A binder for this site on a bacterial DUF924 domain-containing protein must satisfy two kinds of chemistry at once. The target's helices expose leucine, alanine and tryptophan side chains that invite burial, but among them lie arginines and acidic residues that need water or a polar partner.

Target sequence: MTAPQEVLDFWFEGEPGLFRRRWFQRDDDFDAAIRARFGGAVAPARDGALDGWAETPEGALALTILLDQFPRNLFRGTPEAFASDAHARAIARRAVLERRHDLALHPVQRGFLYLPFEHSEEMADQALSVTLFEGLRDHGEARQPGGVIDYAWRHWAVIRRFGRFPHRNAALGRENTPAEAAYLAQPGAGF

The starting design is a 65-residue minibinder with three helices: MSEEEKIRRLGREYGLAVVTGSALDFLRRKLRENPELSSEEVERLIRKYFKKRIEYLEALEEKER

A model of the two together, with the target as the first chain:
């Protein structure tokens, strides 16, 4: 039986303000640990069985990580990596826009609650993303190049330009346009 | 300093946005009023608060020729 605190203890290791490179770079040991400890919770979360977690700030954060982050670790290169994104956005939207659960969390943790909007191919969600991440500007290195605000605006710019994330095209069976192919050939494409 | 670096420096100096509840509240209200807003309309709305940042990103795109 998986509980919200188990997800948070795993993800933040009791130090929510400490950046962990393995959050955003492929790490096969990290992926294996996620599968071993939480693989059984991914389908229940996707199916809505864990939605009650979202009644608290910590539960909403844990559920958002389960829906938005864990599939990316577990299903790299396949459509399943993105299959829970809409559900994660719905959880985050209620938690952030209706209930302001984000304000009860450490600023680094707030970033994970906002990521579902950054991962959206809809411009309205991208607008929410950049607005929310700009709210973190006074915390840590958020406004530095390579910080969370910079990455939010980079995602916004890609959706504004292409209407979708070209780096997902292969995983989703979508053909690149010539402009997308040129973009993907550049260093740093796909974040 | 390259023109690209100059543009990025100006973006950092002017890319500061007022990150307040008012910016988020404004965006939330407009989306509730018009849930079918086009991408162009959404961009126009956020440019009200993030003009310098958006202009910086536009300048970077022009340099990718």
């Amino acid at each position: 039986m998986t509980a919200p605190q188990e997800v948070l203890d795993f993800w933040f290791e009791g130090e929510p303000g400490l950046f962990r490179r393995r959050w955003f770079q492929r790490d096969d040991d990290f992926d294996a640990a996620i599968r071993a400890r939480f693989g059984g919770a991914v389908a229940p979360a996707r199916d809505g069985a864990l939605d009650g977690w979202a009644e608290t700030p910590e539960g909403a954060l844990a559920l958002t990580i389960l829906l938005d982050q864990f599939p990316r670790n577990l299903f790299r290169g396949t459509p399943e990596a993105f299959a829970s994104d809409a559900h994660a956005r719905a959880i985050a939207r209620r938690a952030v826009l209706e209930r302001r659960h984000d304000l009860a969390l450490h600023p680094v943790q707030r970033g994970f609650l906002y990521l579902p909007f950054e991962h959206s191919e809809e411009m309205a969600d991208q607008a929410l993303s950049v607005t929310l991440f700009e709210g973190l500007r006074d915390h840590g290195e958020a406004r530095q190049p390579g910080g969370v605000i910079d990455y939010a605006w980079r995602h916004w710019a890609v959706i504004r330009r292409f209407g979708r994330f070209p780096h997902r095209n292969a995983a989703l069976g979508r053909e690149n346009t010539p402009a997308e192919a040129a973009y993907l050939a550049q260093p740093g494409a796909g974040f | 300093m390259s023109e690209e670096e100059k543009i990025r420096r100006l973006g950092r100096e002017y890319g500061l946005a007022v990150v307040t509840g008012s910016a988020l509240d404004f965006l939330r209200r407009k989306l509730r009023e018009n849930p079918e807003l086009s991408s162009e309309e959404v961009e126009r709305l956020i440019r009200k608060y993030f003009k310098k940042r958006i202009e910086y990103l536009e300048a970077l795109e022009e340099k990718e020729r």

All structures and effects on binding described here are computed predictions, not measurements. Each mutant is made from, and compared with, the best design so far, called the incumbent.

## Mutant 1

Y56F, in helix 3, leaves predicted binding essentially unchanged. Neither tyrosine nor phenylalanine makes steady contact with the target, so the hydroxyl appears to contribute little. The starting design remains the incumbent.

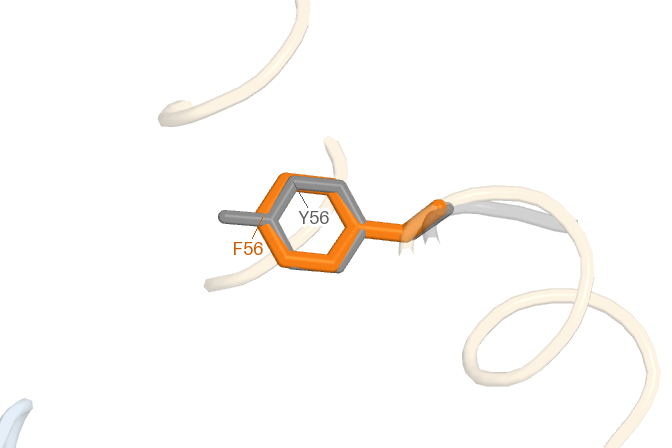
Y56F, with the old side chain gray and the new one orange; target residues, blue in close-ups, are too distant to appear. Only one of the repeated predictions is pictured each time, with dashes for its possible hydrogen bonds; the discussion ignores those that don't recur across predictions.

## Mutant 2

With E43V, predicted binding is greatly reduced. Glu43 of helix 3 lies against target Trp156 and forms a salt bridge with target Arg160. Valine cannot pair with that charge, which may explain why the mutant has no reliable docked position.

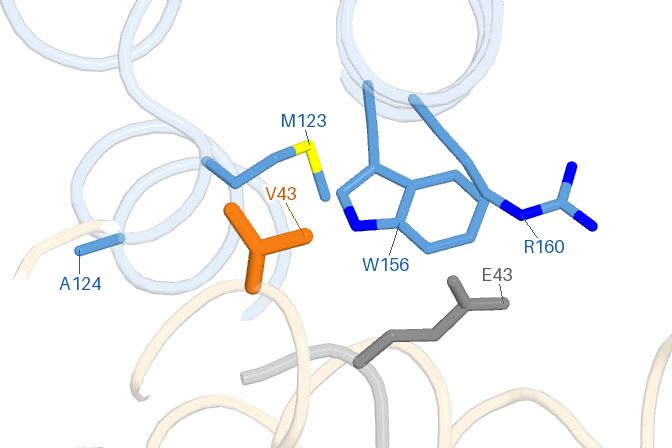
E43V laid onto the incumbent's pose, near target Trp156 and Arg160.

## Mutant 3

Together, A23D, L31E and E64R sharply reduce predicted binding. In helix 2, Ala23 grazes target Thr131 and Leu31 grazes target Ala124 and Leu128, while Glu64 of helix 3 pairs with target Arg161. The mutant cannot be placed confidently. Acids beside uncharged surface and a reversed charge are both plausible causes.

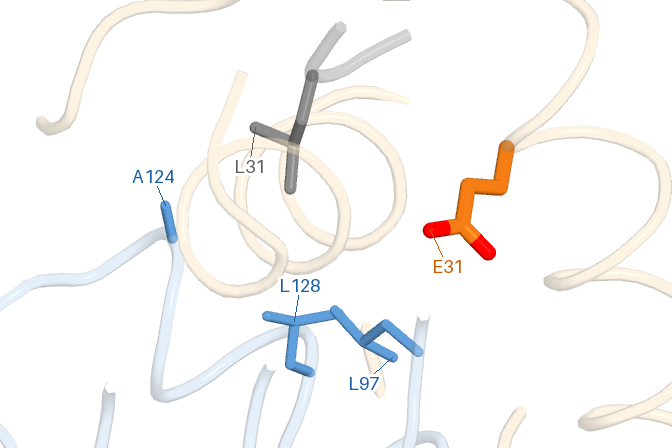
L31E overlaid on the incumbent's pose, beside target Leu97, Ala124 and Leu128.

## Mutant 4

I46V improves predicted binding and gives a new incumbent. Both side chains reach from helix 3 to target Ala127, Trp153 and Trp156. Valine may fit this nonpolar patch more comfortably, but the unchanged contacts do not explain the gain.

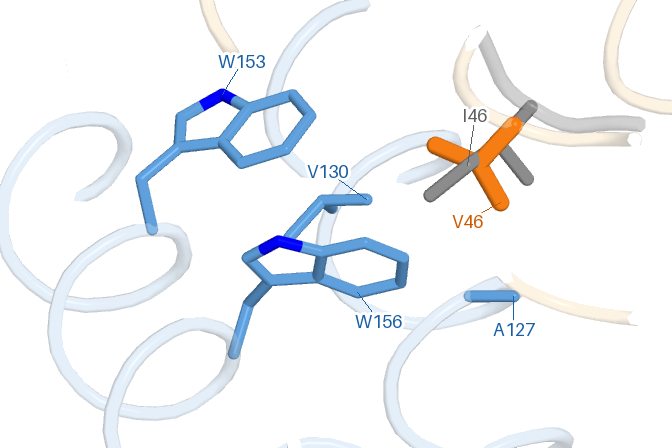
I46V among target Ala127, Val130, Trp153 and Trp156.

## Mutant 5

When L16E, R53W and E61D are combined, predicted binding is greatly reduced. In the incumbent, Leu16 of helix 1 touches target Arg137. On helix 3, Arg53 pairs with target Glu134 and rests on target Trp153, and Glu61 pairs with target Arg160. Disrupted salt bridges could be responsible, but the mutant yields no dependable complex to inspect.

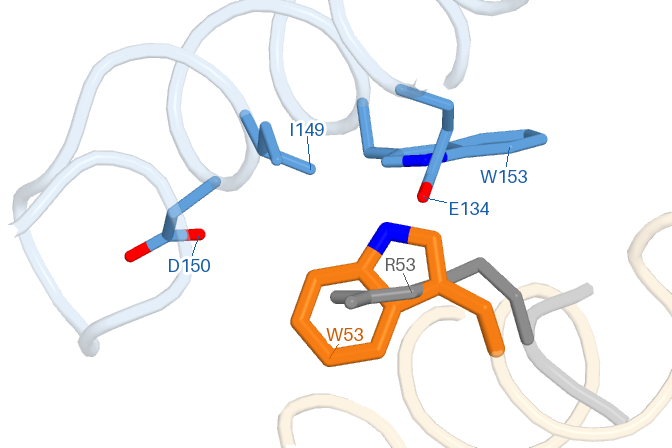
R53W near target Glu134, Asp150 and Trp153.

## Mutant 6

V46S, F50I and L57F strongly reduce predicted binding. All three original side chains contact target Trp153 from helix 3, with Phe50 also reaching target Thr131 and Glu134. No convincing binding mode remains. Reshaping this nonpolar face and adding a hydroxyl probably spoils the fit, though no single change can be blamed.

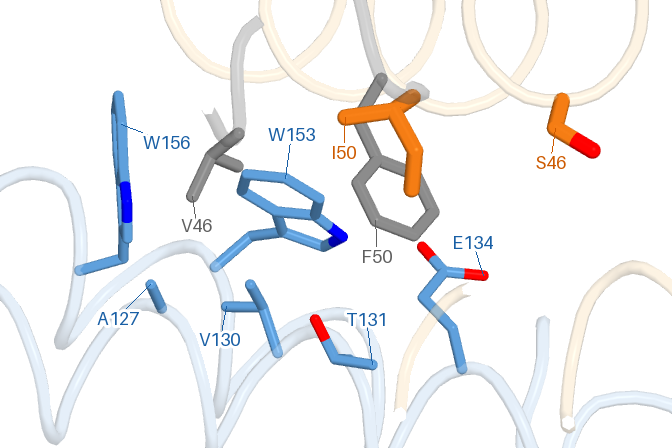
F50I and V46S beside target Ala127, Thr131, Trp153 and Trp156.

## Mutant 7

After L24K, predicted binding is much reduced. Leu24 of helix 2 nestles against target Thr131 and Leu132, whereas the mutant's placement is uncertain. Lysine's charged tip would presumably be costly to strip of water here.

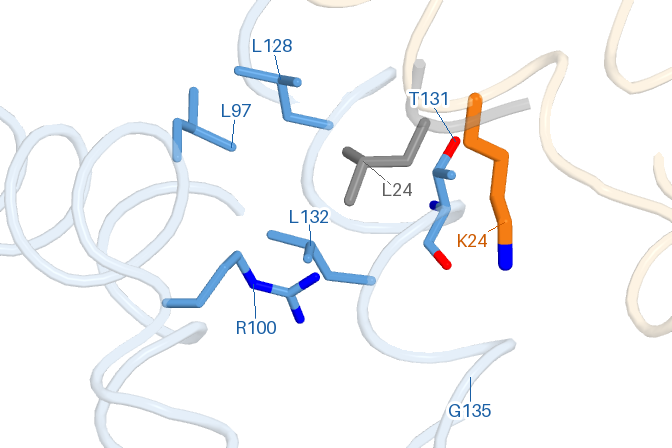
L24K superimposed on the incumbent's pose, near target Arg100, Thr131 and Leu132.

## Mutant 8

The combination of R28G, F50S and R53M greatly reduces predicted binding, and the binder docks differently. Arg28 of helix 2 hydrogen-bonds to the backbone of target Leu97, whereas glycine only brushes target Thr131 and Gly135. Binder Ser50 scarcely reaches target Ala127, giving up the ring's packing. Binder Met53 meets target Trp153 and Trp156 but lacks the salt bridge to Glu134. Any of these losses could matter.

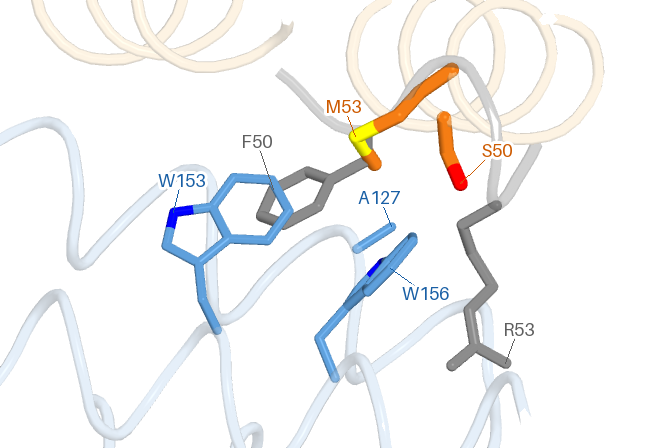
R53M and F50S near target Ala127, Trp153 and Trp156, with the old binder laid onto the new pose.

## Mutant 9

S39M reduces predicted binding by a wide margin. Ser39, early in helix 3, sits against target Met123, and the mutant finds no well-defined pose. There may be too little room for a long side chain, or serine may help to start the helix.

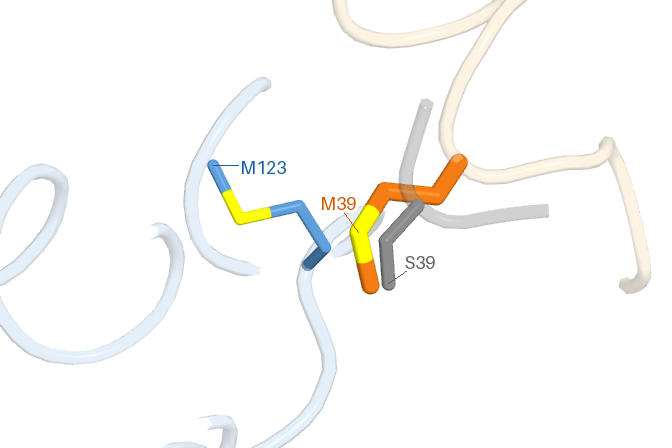
S39M beside target Met123.

## Mutant 10

With R47N in helix 3, predicted binding is sharply reduced. Arg47 lies near target Arg160, so removing its charge might look helpful. Yet asparagine makes no lasting contact and the binder shifts: its Leu16 leaves target Arg137, its Leu24 leaves Thr131, and its Leu27 moves from Ala127 to Thr131. Why arginine favors the earlier arrangement is unclear.

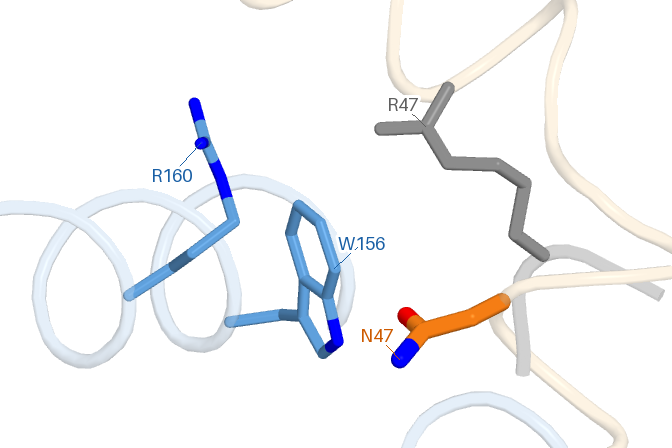
R47N near target Trp156 and Arg160.

## Mutant 11

E58D improves predicted binding and joins Val46 in the incumbent. Either acid forms a salt bridge from helix 3 to target Arg160. Aspartate, one methylene shorter, may sacrifice less flexibility on pairing, although the contacts themselves show no difference.

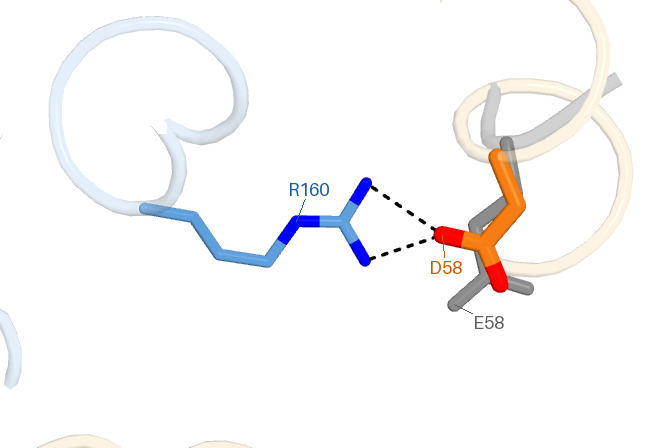
E58D beside target Arg160.

## Mutant 12

L24V leaves predicted binding greatly reduced. Valine keeps leucine's contact with target Leu132 but loses Thr131, and binder Thr20 parts from target Glu134 and Gly135. Taken with L24K, this suggests that the position needs reach as well as nonpolar character.

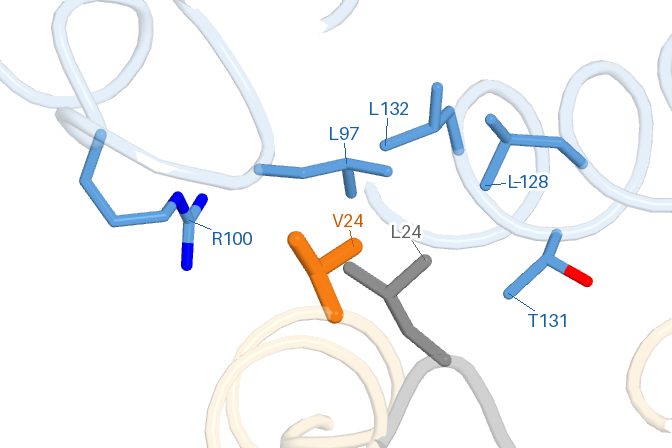
L24V near target Leu128, Thr131 and Leu132.

## Mutant 13

For E61R, predicted binding is reduced. Binder Glu61 pairs with target Arg160 and leans on target Arg161. Arginine preserves the latter contact but exchanges a salt bridge for a close approach of positive charges, a likely penalty.

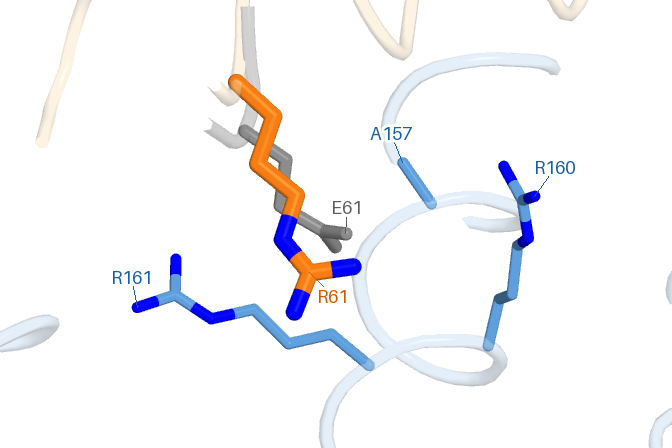
E61R beside target Ala157, Arg160 and Arg161.

## Mutant 14

V42L, in helix 3, reduces predicted binding. Valine and leucine both touch target Met123 and Ala124. The extra carbon finds no new partner and may simply crowd the site.

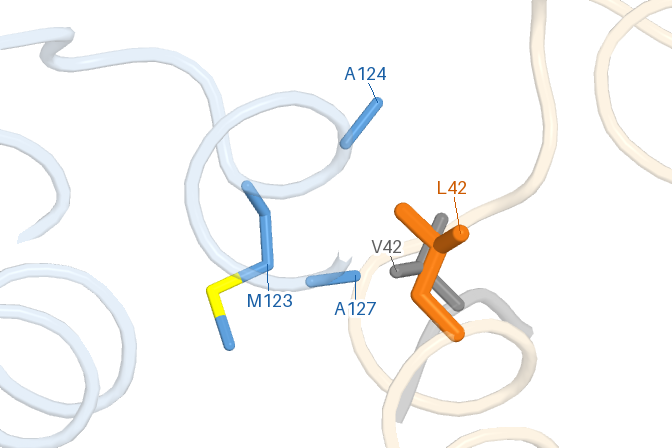
V42L near target Met123, Ala124 and Ala127.

## Mutant 15

Introducing T20E, L31Y and R53Y reduces predicted binding severely. The incumbent's loop residue Thr20 lies on target Glu134 and Gly135, its Leu31 on Ala124 and Leu128, and its Arg53 on Trp153. Repulsion between glutamates or the bulk of the tyrosines might be the cause, but the mutant's docking is too uncertain to tell.

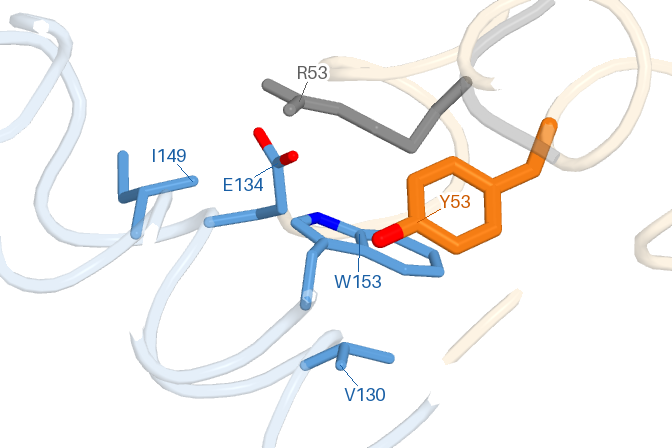
R53Y laid onto the incumbent's pose, near target Glu134, Ile149 and Trp153.

## Mutant 16

With V46M, L57R and E61M, predicted binding is improved, and all three changes are carried forward. Binder Met46 touches target Ala127 and Trp156, where valine touches Ala127 and Trp153. Binder Arg57 retains leucine's contact with target Trp153, loses Trp156 and gains a salt bridge to Asp150, despite nearby Arg154. Binder Met61 gives up the bridge to target Arg160 but lies against Ala157 and Arg161, with a backbone hydrogen bond to the latter.

The binder also shifts, so that its Val19 reaches target Arg137 and its Leu24 leaves Leu132 and meets Glu134. The new pairing and packing plausibly outweigh the losses, but the credit belongs to the set.

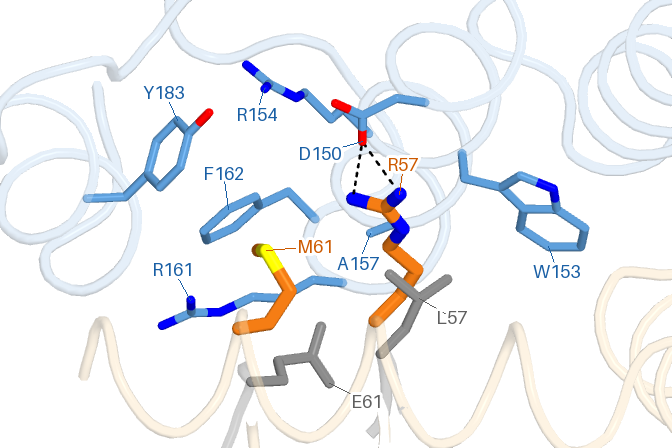
E61M and L57R among target Asp150, Trp153, Arg154, Ala157 and Arg161.

## Mutant 17

G15Q, R28Y and M61Q together reduce predicted binding. In helix 1, Gln15 hydrogen-bonds to the backbone of target Arg143, which glycine only skims. Binder Tyr28 keeps arginine's packing partners and adds target Leu128 and a hydrogen bond to the Val96 backbone. However, binder Gln61 loses target Ala157 and the hydrogen bond to Arg161, and binder Val42 loses target Met123 and Trp156. These losses along helix 3 may outweigh the additions.

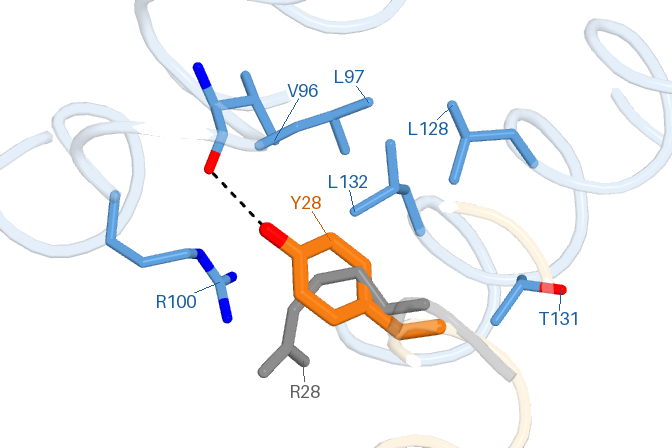
R28Y near target Val96, Leu97, Arg100, Leu128 and Leu132.

## Mutant 18

Following V19E, in a binder loop, predicted binding is greatly reduced. A backbone hydrogen bond to target Arg137 gives way to packing and a salt bridge with the same residue. Meanwhile binder Ser39 loses target Met123, and binder Glu64 loses target Gln186. The local pairing may come at the expense of fit at both ends of helix 3.

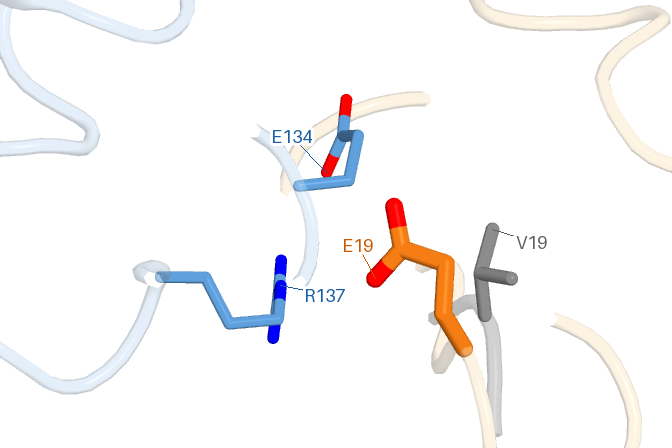
V19E beside target Glu134 and Arg137.

## What the target asks of a binder

The best design is mutant 16, which differs from the start by I46M, L57R, E58D and E61M. Its predicted binding is greatly improved over the start, and its interface is modelled with confidence.

Final sequence: MSEEEKIRRLGREYGLAVVTGSALDFLRRKLRENPELSSEEVERLMRKYFKKRIEYRDALMEKER

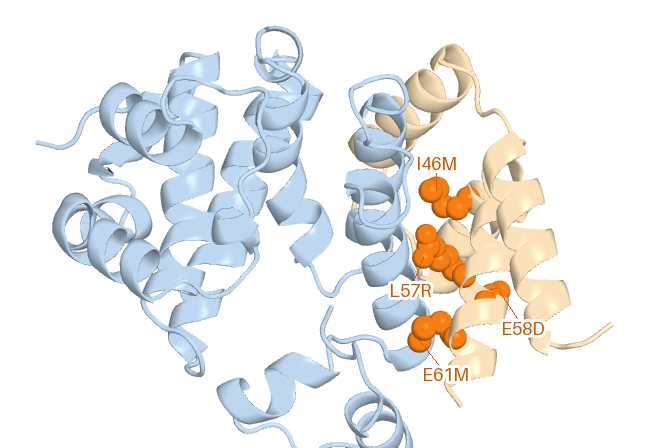
The final complex, with the target pale blue, the binder pale orange and side chains that differ from the start as orange spheres.

The predictions favor a nonpolar face on helix 3, where binder Met46, Phe50 and Ile54 cover target Trp153 and Trp156. Position 46 accepts valine or, alongside the changes at 57 and 61, methionine, so size alone is no guide. Complementary charges border this face: binder Glu43 and Asp58 pair with target Arg160, binder Arg53 with target Glu134, and binder Arg57 with target Asp150. Elsewhere on the binder, single changes support leucine at 24, compact serine and valine at 39 and 42, and arginine at 47 despite its like-charged neighbor.

The predictions disfavor replacing the acid at binder position 43 with valine, shortening or charging 24, enlarging 39 or 42, and placing arginine at 61 or glutamate at 19. An added salt bridge or hydrogen bond is not enough to improve predicted binding, and must be weighed against what the rest of the interface gives up.